Engineer: The target is peptide deformylase from Chitinophaga: MILPIVGYGADVLRKVGAPVERTTAGLQQLIEDMRATLINARGAGLAAPQVNRSLQLFLIETPDHTGVFINPRILHYSADLVTDSEGCLSIPGITQQVSRSNTVQVTWQDEAFHEHSGTFHGETARAIQHEYDHLQGKLYLDRISALQRQLLKNKLQSVLKRKVKAPYPMVWA

The starting minibinder is: QITPADIDEELLRRAFKKFKEQTGGDFKGSLEDFLKLLVEHVKQTSQPKSKAEPIKDIKKLLKQLGQQ

Folding the sequences together gives this model.
């Protein structure tokens, strides 16, 4: 099922997600629905808070990696930073240059709850950091400069007032 | 501290005019306040390699802002 994506301004996007357990209600169906939702939206990742579930769960869909990340933890952020363009499915029509670590070391569980550890670089590292922020109640808008925020003000107001259409279903506060 | 004279005051003033147009006049700060935003942005998006490099990066940013 294609789930509606929660729009910027909703409280769930600012909550810290709860840990996921094998007994988490509807978890398998949620992962299937999130996968369909992410593919339909053509995004690089999707976090459970973006479908109104405040859980430590996100999906990645980049050229180098496709996977489910349950209870992820970023153990290391490299000191070398790369600035590149980011958008967010919850903030349609806006992209900004965001500085992030080029490399991250991550632990996570897959959908069978098997433990994994890995090092990710570049585009995939960026996507993981972006989705991990969602699980901590953070948005990429929290990482842009005051200059960028001033320039973005009118576009962001248009998003808040639902003046921007997205090519996927959305729900707003 | 970086001042308007350190950059190219004419370039800075032209970019500031465009910036005020792009923000719909909502920015109430001075030219010096605008320069502070530029400095903070450059510091956040690149690591300064020397004190001279921030001025070069600011000039590049000003030219980019003027092209919008």
């Amino acid at each position: 099922m294609i789930l509606p994506i929660v729009g910027y301004g909703a409280d769930v996007l600012r909550k810290v997600g709860a840990p996921v357990e094998r007994t988490t209600a509807g978890l398998q169906q949620l992962i299937e629905d999130m996968r369909a939702t992410l593919i339909n939206a053509r995004g690089a990742g999707l976090a459970a808070p973006q479908v109104n579930r405040s859980l430590q769960l996100f999906l990645i869909e980049t050229p180098d990696h496709t996977g489910v990340f349950i209870n992820p933890r970023i153990l290391h952020y490299s000191a070398d930073l790369v600035t590149d363009s980011e958008g967010c499915l919850s903030i349609p029509g806006i992209t900004q240059q965001v500085s992030r670590s080029n490399t991250v070391q991550v632990t996570w569980q897959d959908e069978a709850f098997h433990e994994h550890s890995g090092t990710f670089h570049g585009e995939t590292a960026r996507a993981i950091q972006h989705e991990y922020d969602h699980l901590q109640g953070k948005l990429y808008l929290d990482r842009i400069s005051a200059l960028q925020r001033q320039l973005l003000k009118n576009k962001l107001q248009s998003v808040l007032k639902r003046k921007v259409k997205a090519p996927y279903p959305m729900v707003w506060a | 501290q970086i001042t308007p004279a350190d950059i190219d005051e004419e370039l800075l003033r032209r970019a500031f005019k465009k910036f005020k147009e792009q923000t719909g006049g909502d920015f109430k700060g001075s030219l010096e306040d605008f320069l502070k935003l530029l400095v903070e942005h450059v510091k956040q998006t690149s690591q300064p390699k020397s004190k001279a490099e921030p001025i070069k990066d600011i000039k590049k940013l000003l030219k980019q802002l003027g092209q919008q």

Analyst: All structures and effects here are computed predictions, with no experiment to confirm them.

Engineer: With that binder as the template, what do p.Phe19Glu and p.Gln44His do?

Analyst: The modelled interaction gets much weaker. In the template, Phe19 on helix 1 rests against target Leu147, Gln150 and Leu151, while Gln44 on helix 2 hydrogen-bonds to the target's Arg143 backbone and touches Ser145. The candidate has no reliable placement. A charge beside two leucines is plausibly costly, but the edits can't be separated.

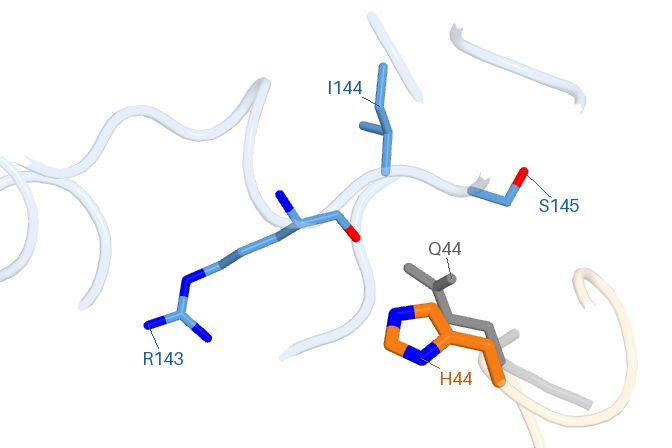
Binder p.Gln44His overlaid on the template's pose, with the old side chain gray, the new one orange, and target Arg143, Ile144 and Ser145 blue. Here and below, any dashes link polar atoms that lie close in one sampled model; the description keeps to bonds found in a majority of the models.

Engineer: What about p.Phe19Ile with p.Leu38Ala?

Analyst: That pair is computed to be strongly unfavorable. Binder Phe19 and Leu38, on helix 2, both meet target Leu147, and without them the binder's position is uncertain. The replacements are hydrophobic but smaller, so they may cover that leucine poorly.

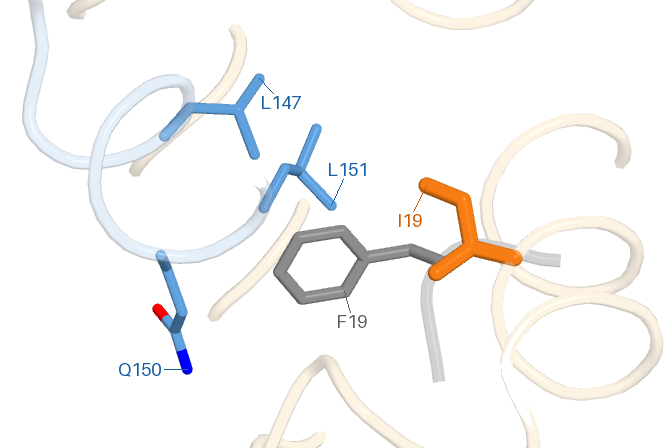
Binder p.Phe19Ile beside target Leu147, Gln150 and Leu151.

Engineer: And p.Gln44Met alone?

Analyst: The modelled interaction gets stronger, and this candidate becomes the template. The bond to target Arg143 goes, but Met44 lies against target Ile144 and Ser145, and its backbone hydrogen-bonds to target Ser99. Binder Glu40 now touches target Ser145 and bonds to the Ala146 backbone, while binder Gln22 leaves target Leu151. A flexible, nonpolar methionine probably suits the neighboring isoleucine better than an amide does.

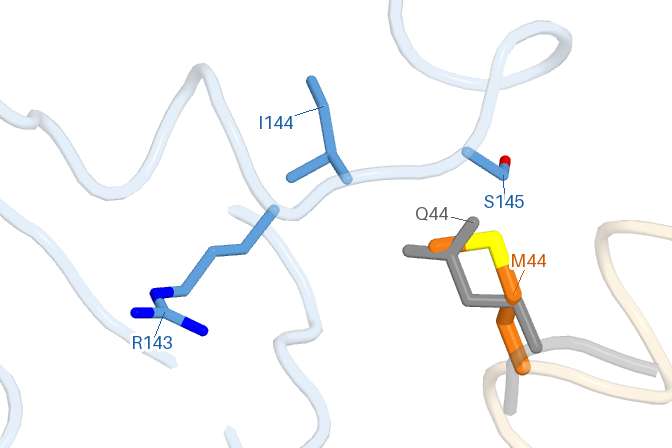
Binder p.Gln44Met beside target Arg143, Ile144 and Ser145.

Engineer: How does p.Leu37Tyr fare, on helix 2?

Analyst: It is computed to be highly unfavorable. Binder Leu37 sits against target Ala146 and Leu147, and the tyrosine candidate has no dependable pose. A large ring with a polar tip may not fit there.

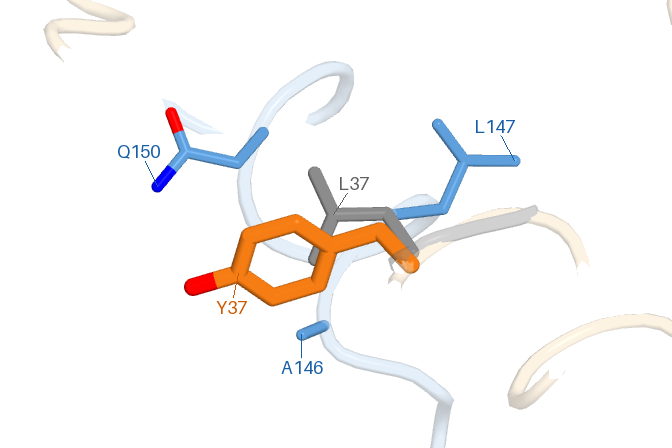
Binder p.Leu37Tyr overlaid on the template's pose, near target Ala146, Leu147 and Gln150.

Engineer: What happens with p.Gln47His and p.Asp57Asn?

Analyst: The modelled interaction becomes far weaker. Binder Gln47, in a loop, only grazes target Leu81 and Val82, and histidine makes no lasting contact. Position 57, on helix 3, has none before or after. Target Leu147 trades binder Leu38 for Phe34, but these small changes don't explain so large a loss.

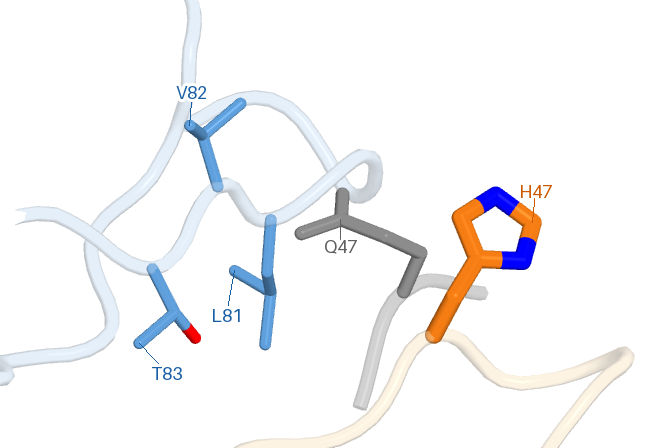
Binder p.Gln47His near target Leu81, Val82 and Thr83.

Engineer: What does p.Met44Ser do?

Analyst: It makes the modelled interaction much weaker. Where methionine lies against target Ile144 and Ser145 and bonds to Ser99, serine merely brushes the two target serines. It seems too short to supply the same packing.

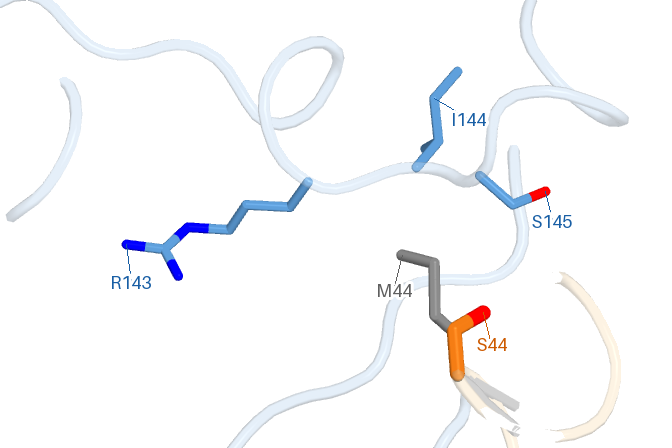
Binder p.Met44Ser beside target Arg143, Ile144 and Ser145.

Engineer: How about p.His41Gln with p.Gln47Thr?

Analyst: This candidate is computed to be unfavorable. Binder His41, on helix 2, hydrogen-bonds to target Ser145 and nestles against it, Leu147 and Gln148. Glutamine loses the bond and meets target Leu147 and Leu151, while binder Thr47 holds no contact. The binder shifts, rearranging several contacts and taking its Leu37 off target Ala146. Losing histidine's bond may unsettle the pose, though neither edit is isolated.

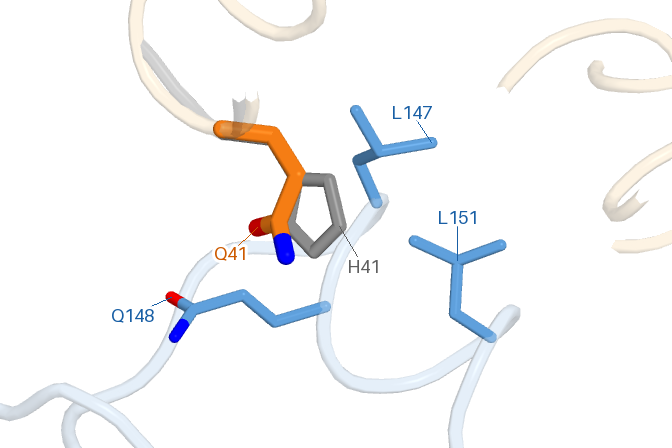
Binder p.His41Gln, with the template overlaid on the new pose, near target Leu147, Gln148 and Leu151.

Engineer: And p.Phe34Leu with p.Leu37Met, both on helix 2?

Analyst: The modelled interaction gets weaker. Binder position 34 skims target Leu147 either way. Met37 keeps leucine's contacts with target Ala146 and Leu147 and adds Gln150, so the contacts don't account for the decline. Leucine's compact, branched shape may fit better than methionine or tyrosine, but the edit at 34 could also matter.

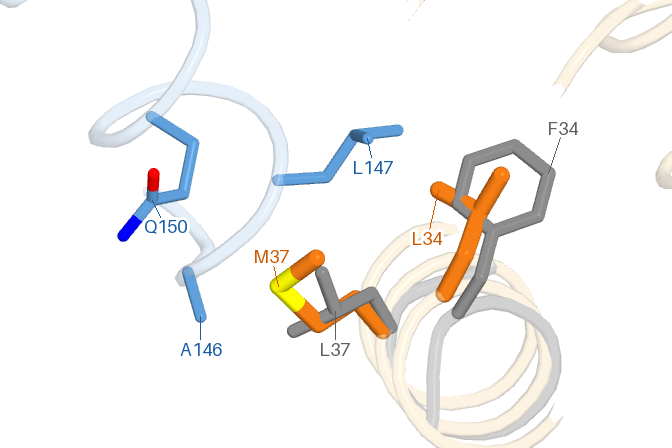
Binder p.Leu37Met and p.Phe34Leu near target Ala146, Leu147 and Gln150.

Engineer: What comes of p.Asp26Thr with p.Gln47His?

Analyst: The modelled interaction is essentially unchanged, and the template stays. Binder loop position 26 remains at the fringe of target Lys153, His47 loses glutamine's faint contacts, and Met44 loses its backbone bond to target Ser99. Since histidine is tolerated here, p.Asp57Asn becomes the likelier cause of the earlier loss, though that is an inference.

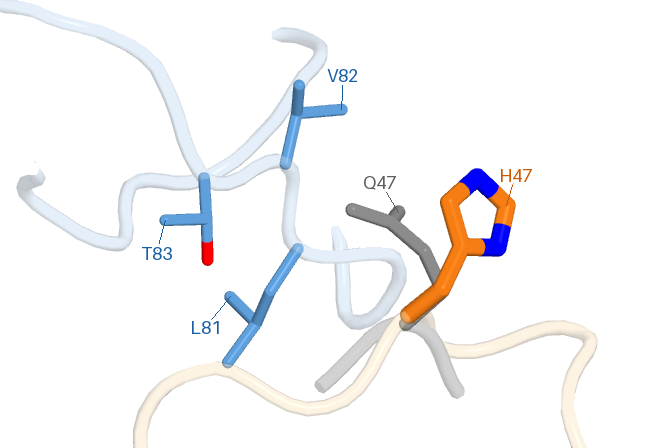
Binder p.Gln47His alongside target Leu81, Val82 and Thr83.

Engineer: What about p.Thr45Asn with p.Pro54Ala?

Analyst: The pair is computed to be strongly favorable, and both edits join Met44 in the template. Binder position 45, on helix 2, touches target Thr83 and bonds to it through its own backbone, before and after. Position 54, on helix 3, has no stable target contact in either form. Binder Gln47 now settles against target Leu81, a modest change for such a gain. Replacing proline might steady the helix, since alanine restores a backbone hydrogen-bond donor, but neither edit can be credited alone.

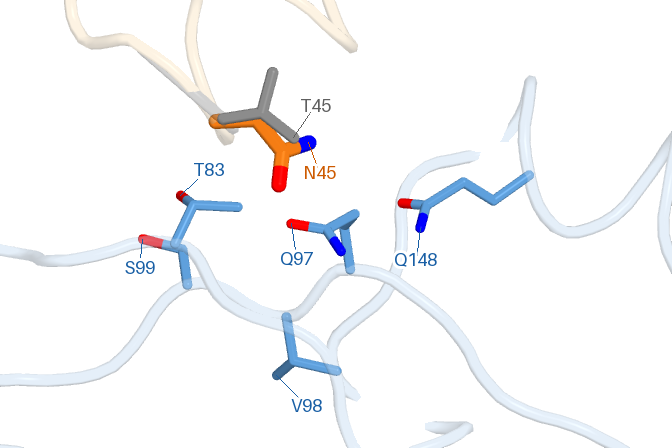
Binder p.Thr45Asn near target Thr83, Gln97, Val98, Ser99 and Gln148.

Engineer: How does p.Leu65His compare?

Analyst: It is computed to be about neutral and isn't kept. Binder Leu65, on helix 3, has only a glancing contact with target Leu151, which histidine gives up. That contact apparently contributes little.

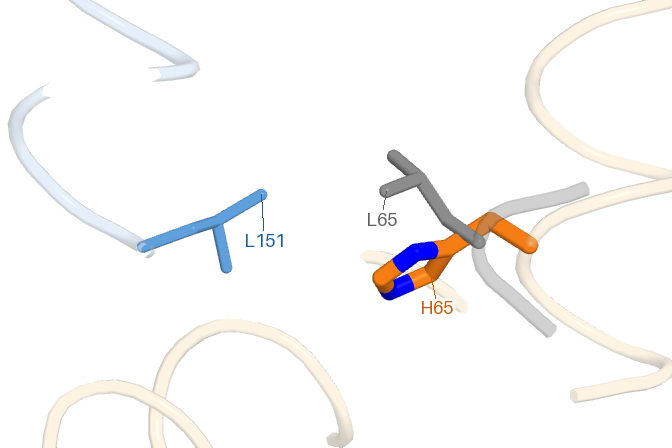
Binder p.Leu65His near target Leu151.

Engineer: And p.Glu40Leu with p.Met44Glu?

Analyst: The modelled interaction gets far weaker. On helix 2, Leu40 loses glutamate's contact with target Ser145 and its bond to the Ala146 backbone. Binder Glu44 retains the links to target Ser99 and Ser145 but leaves Ile144. Either loss could matter: leucine's side chain can't hydrogen-bond, and a carboxylate is a poor partner for isoleucine.

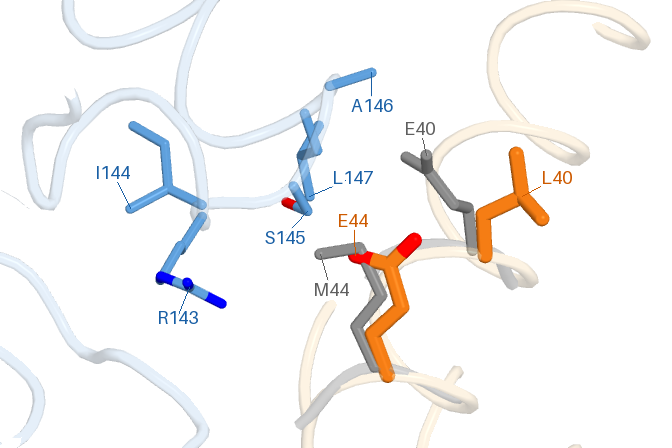
Binder p.Met44Glu and p.Glu40Leu beside target Arg143 through Leu147.

Engineer: What does p.Glu40Asn do by itself?

Analyst: It is computed to be very unfavorable. Asparagine keeps neither of glutamate's contacts, and the binder moves. Its Phe19 trades target Leu151 for Ala146, its Thr23 leaves target Gln150, and its Leu37 leaves target Ala146, although its Gln22 and Met44 gain contacts. Asparagine is polar, but may lack the reach or charge to hold the target backbone.

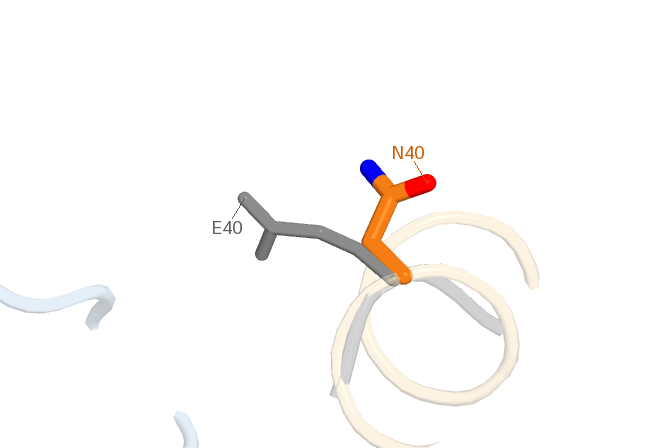
Binder p.Glu40Asn, with the template overlaid on the new pose and no target residue close enough to draw.

Engineer: How about p.Leu37Phe?

Analyst: The result is a much weaker modelled interaction. Leucine's fit against target Ala146 and Leu147 gives way to an uncertain placement. Phenylalanine lacks tyrosine's hydroxyl yet fares similarly, which points to the ring's bulk or shape as the problem.

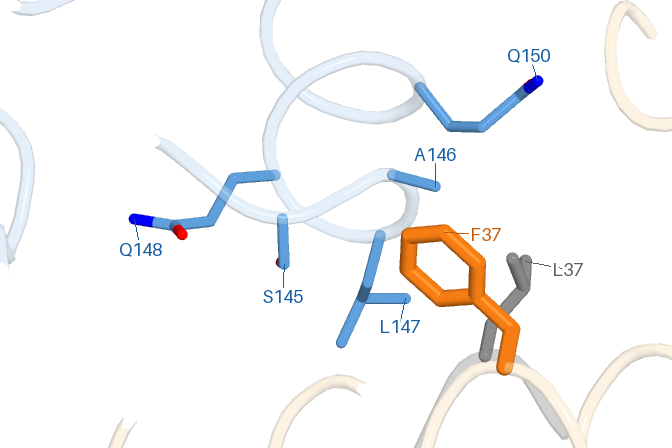
Binder p.Leu37Phe overlaid on the template's pose, near target Ser145 through Gln148 and Gln150.

Engineer: And p.Glu40Met?

Analyst: That edit is computed to be strongly unfavorable. No trustworthy pose emerges. Methionine has length but can't match glutamate's hydrogen bond to target Ala146. Taken with leucine and asparagine, this suggests the position needs both reach and a strong acceptor.

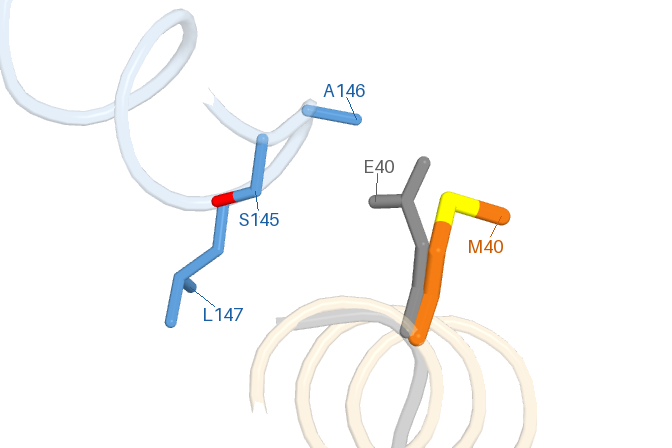
Binder p.Glu40Met overlaid on the template's pose, near target Ser145, Ala146 and Leu147.

Engineer: What happens with p.Phe19Glu and p.Leu38Phe?

Analyst: The modelled interaction becomes much weaker. Both original binder residues meet target Leu147, with Phe19 also covering target Gln150 and Leu151, and the candidate can't be placed reliably. Charge at 19 or crowding at 38 could be responsible. Every candidate lacking Phe19 fares badly, though each carries a second edit.

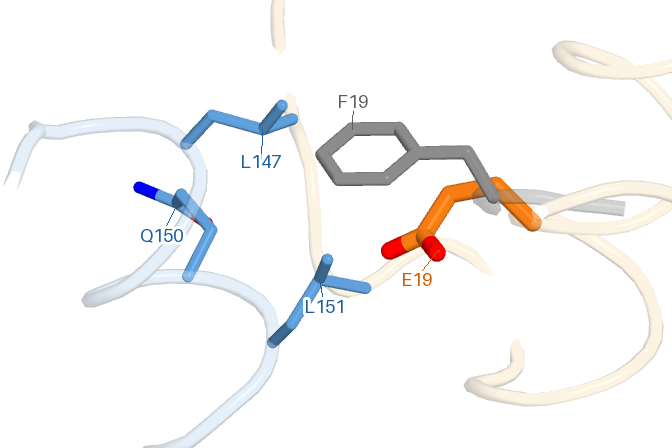
Binder p.Phe19Glu overlaid on the template's pose, near target Leu147, Gln150 and Leu151.

Engineer: Which design comes out best overall?

Analyst: The template carrying p.Gln44Met, p.Thr45Asn and p.Pro54Ala, whose modelled interaction is far stronger than the starting design's. Its sequence is: QITPADIDEELLRRAFKKFKEQTGGDFKGSLEDFLKLLVEHVKMNSQPKSKAEAIKDIKKLLKQLGQQ

Its confidently predicted interface also includes a salt bridge from binder Asp26 to target Lys153, and binder Leu61 against target Leu147.

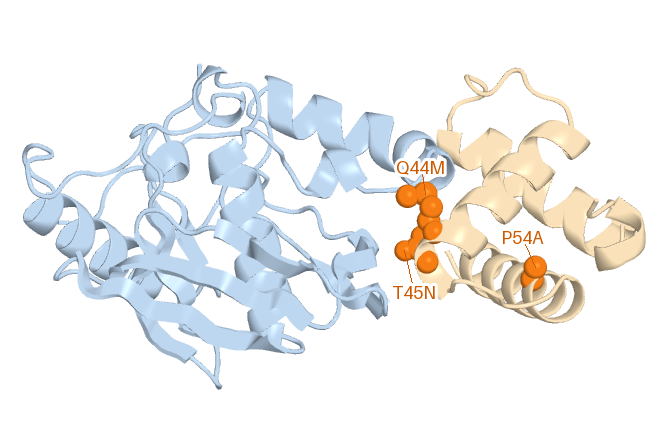
The whole final complex, with the target pale blue, the binder pale orange, and side chains that differ from the start as orange spheres.

Engineer: So what does this target want from a binder?

Analyst: The predictions favor a closely fitted, mostly hydrophobic surface over target Ala146, Leu147, Gln150 and Leu151, supplied by binder Phe19, Thr23, Leu37, Leu38 and Leu61. Beside it, they favor a long hydrogen-bond acceptor at binder position 40 for the target's Ala146 backbone, a long nonpolar side chain at 44 for target Ile144, and probably histidine at 41 for target Ser145. Binder Asn45 and Ala54 are favored as a pair.

On the binder, the predictions argue against aromatic rings at 37, replacing glutamate at 40, and a short polar residue at 44. Paired edits also caution against charge at 19 or 44, losing the ring at 19, resizing Leu38, and assuming that a residue away from the interface, such as Asp57, is free to change.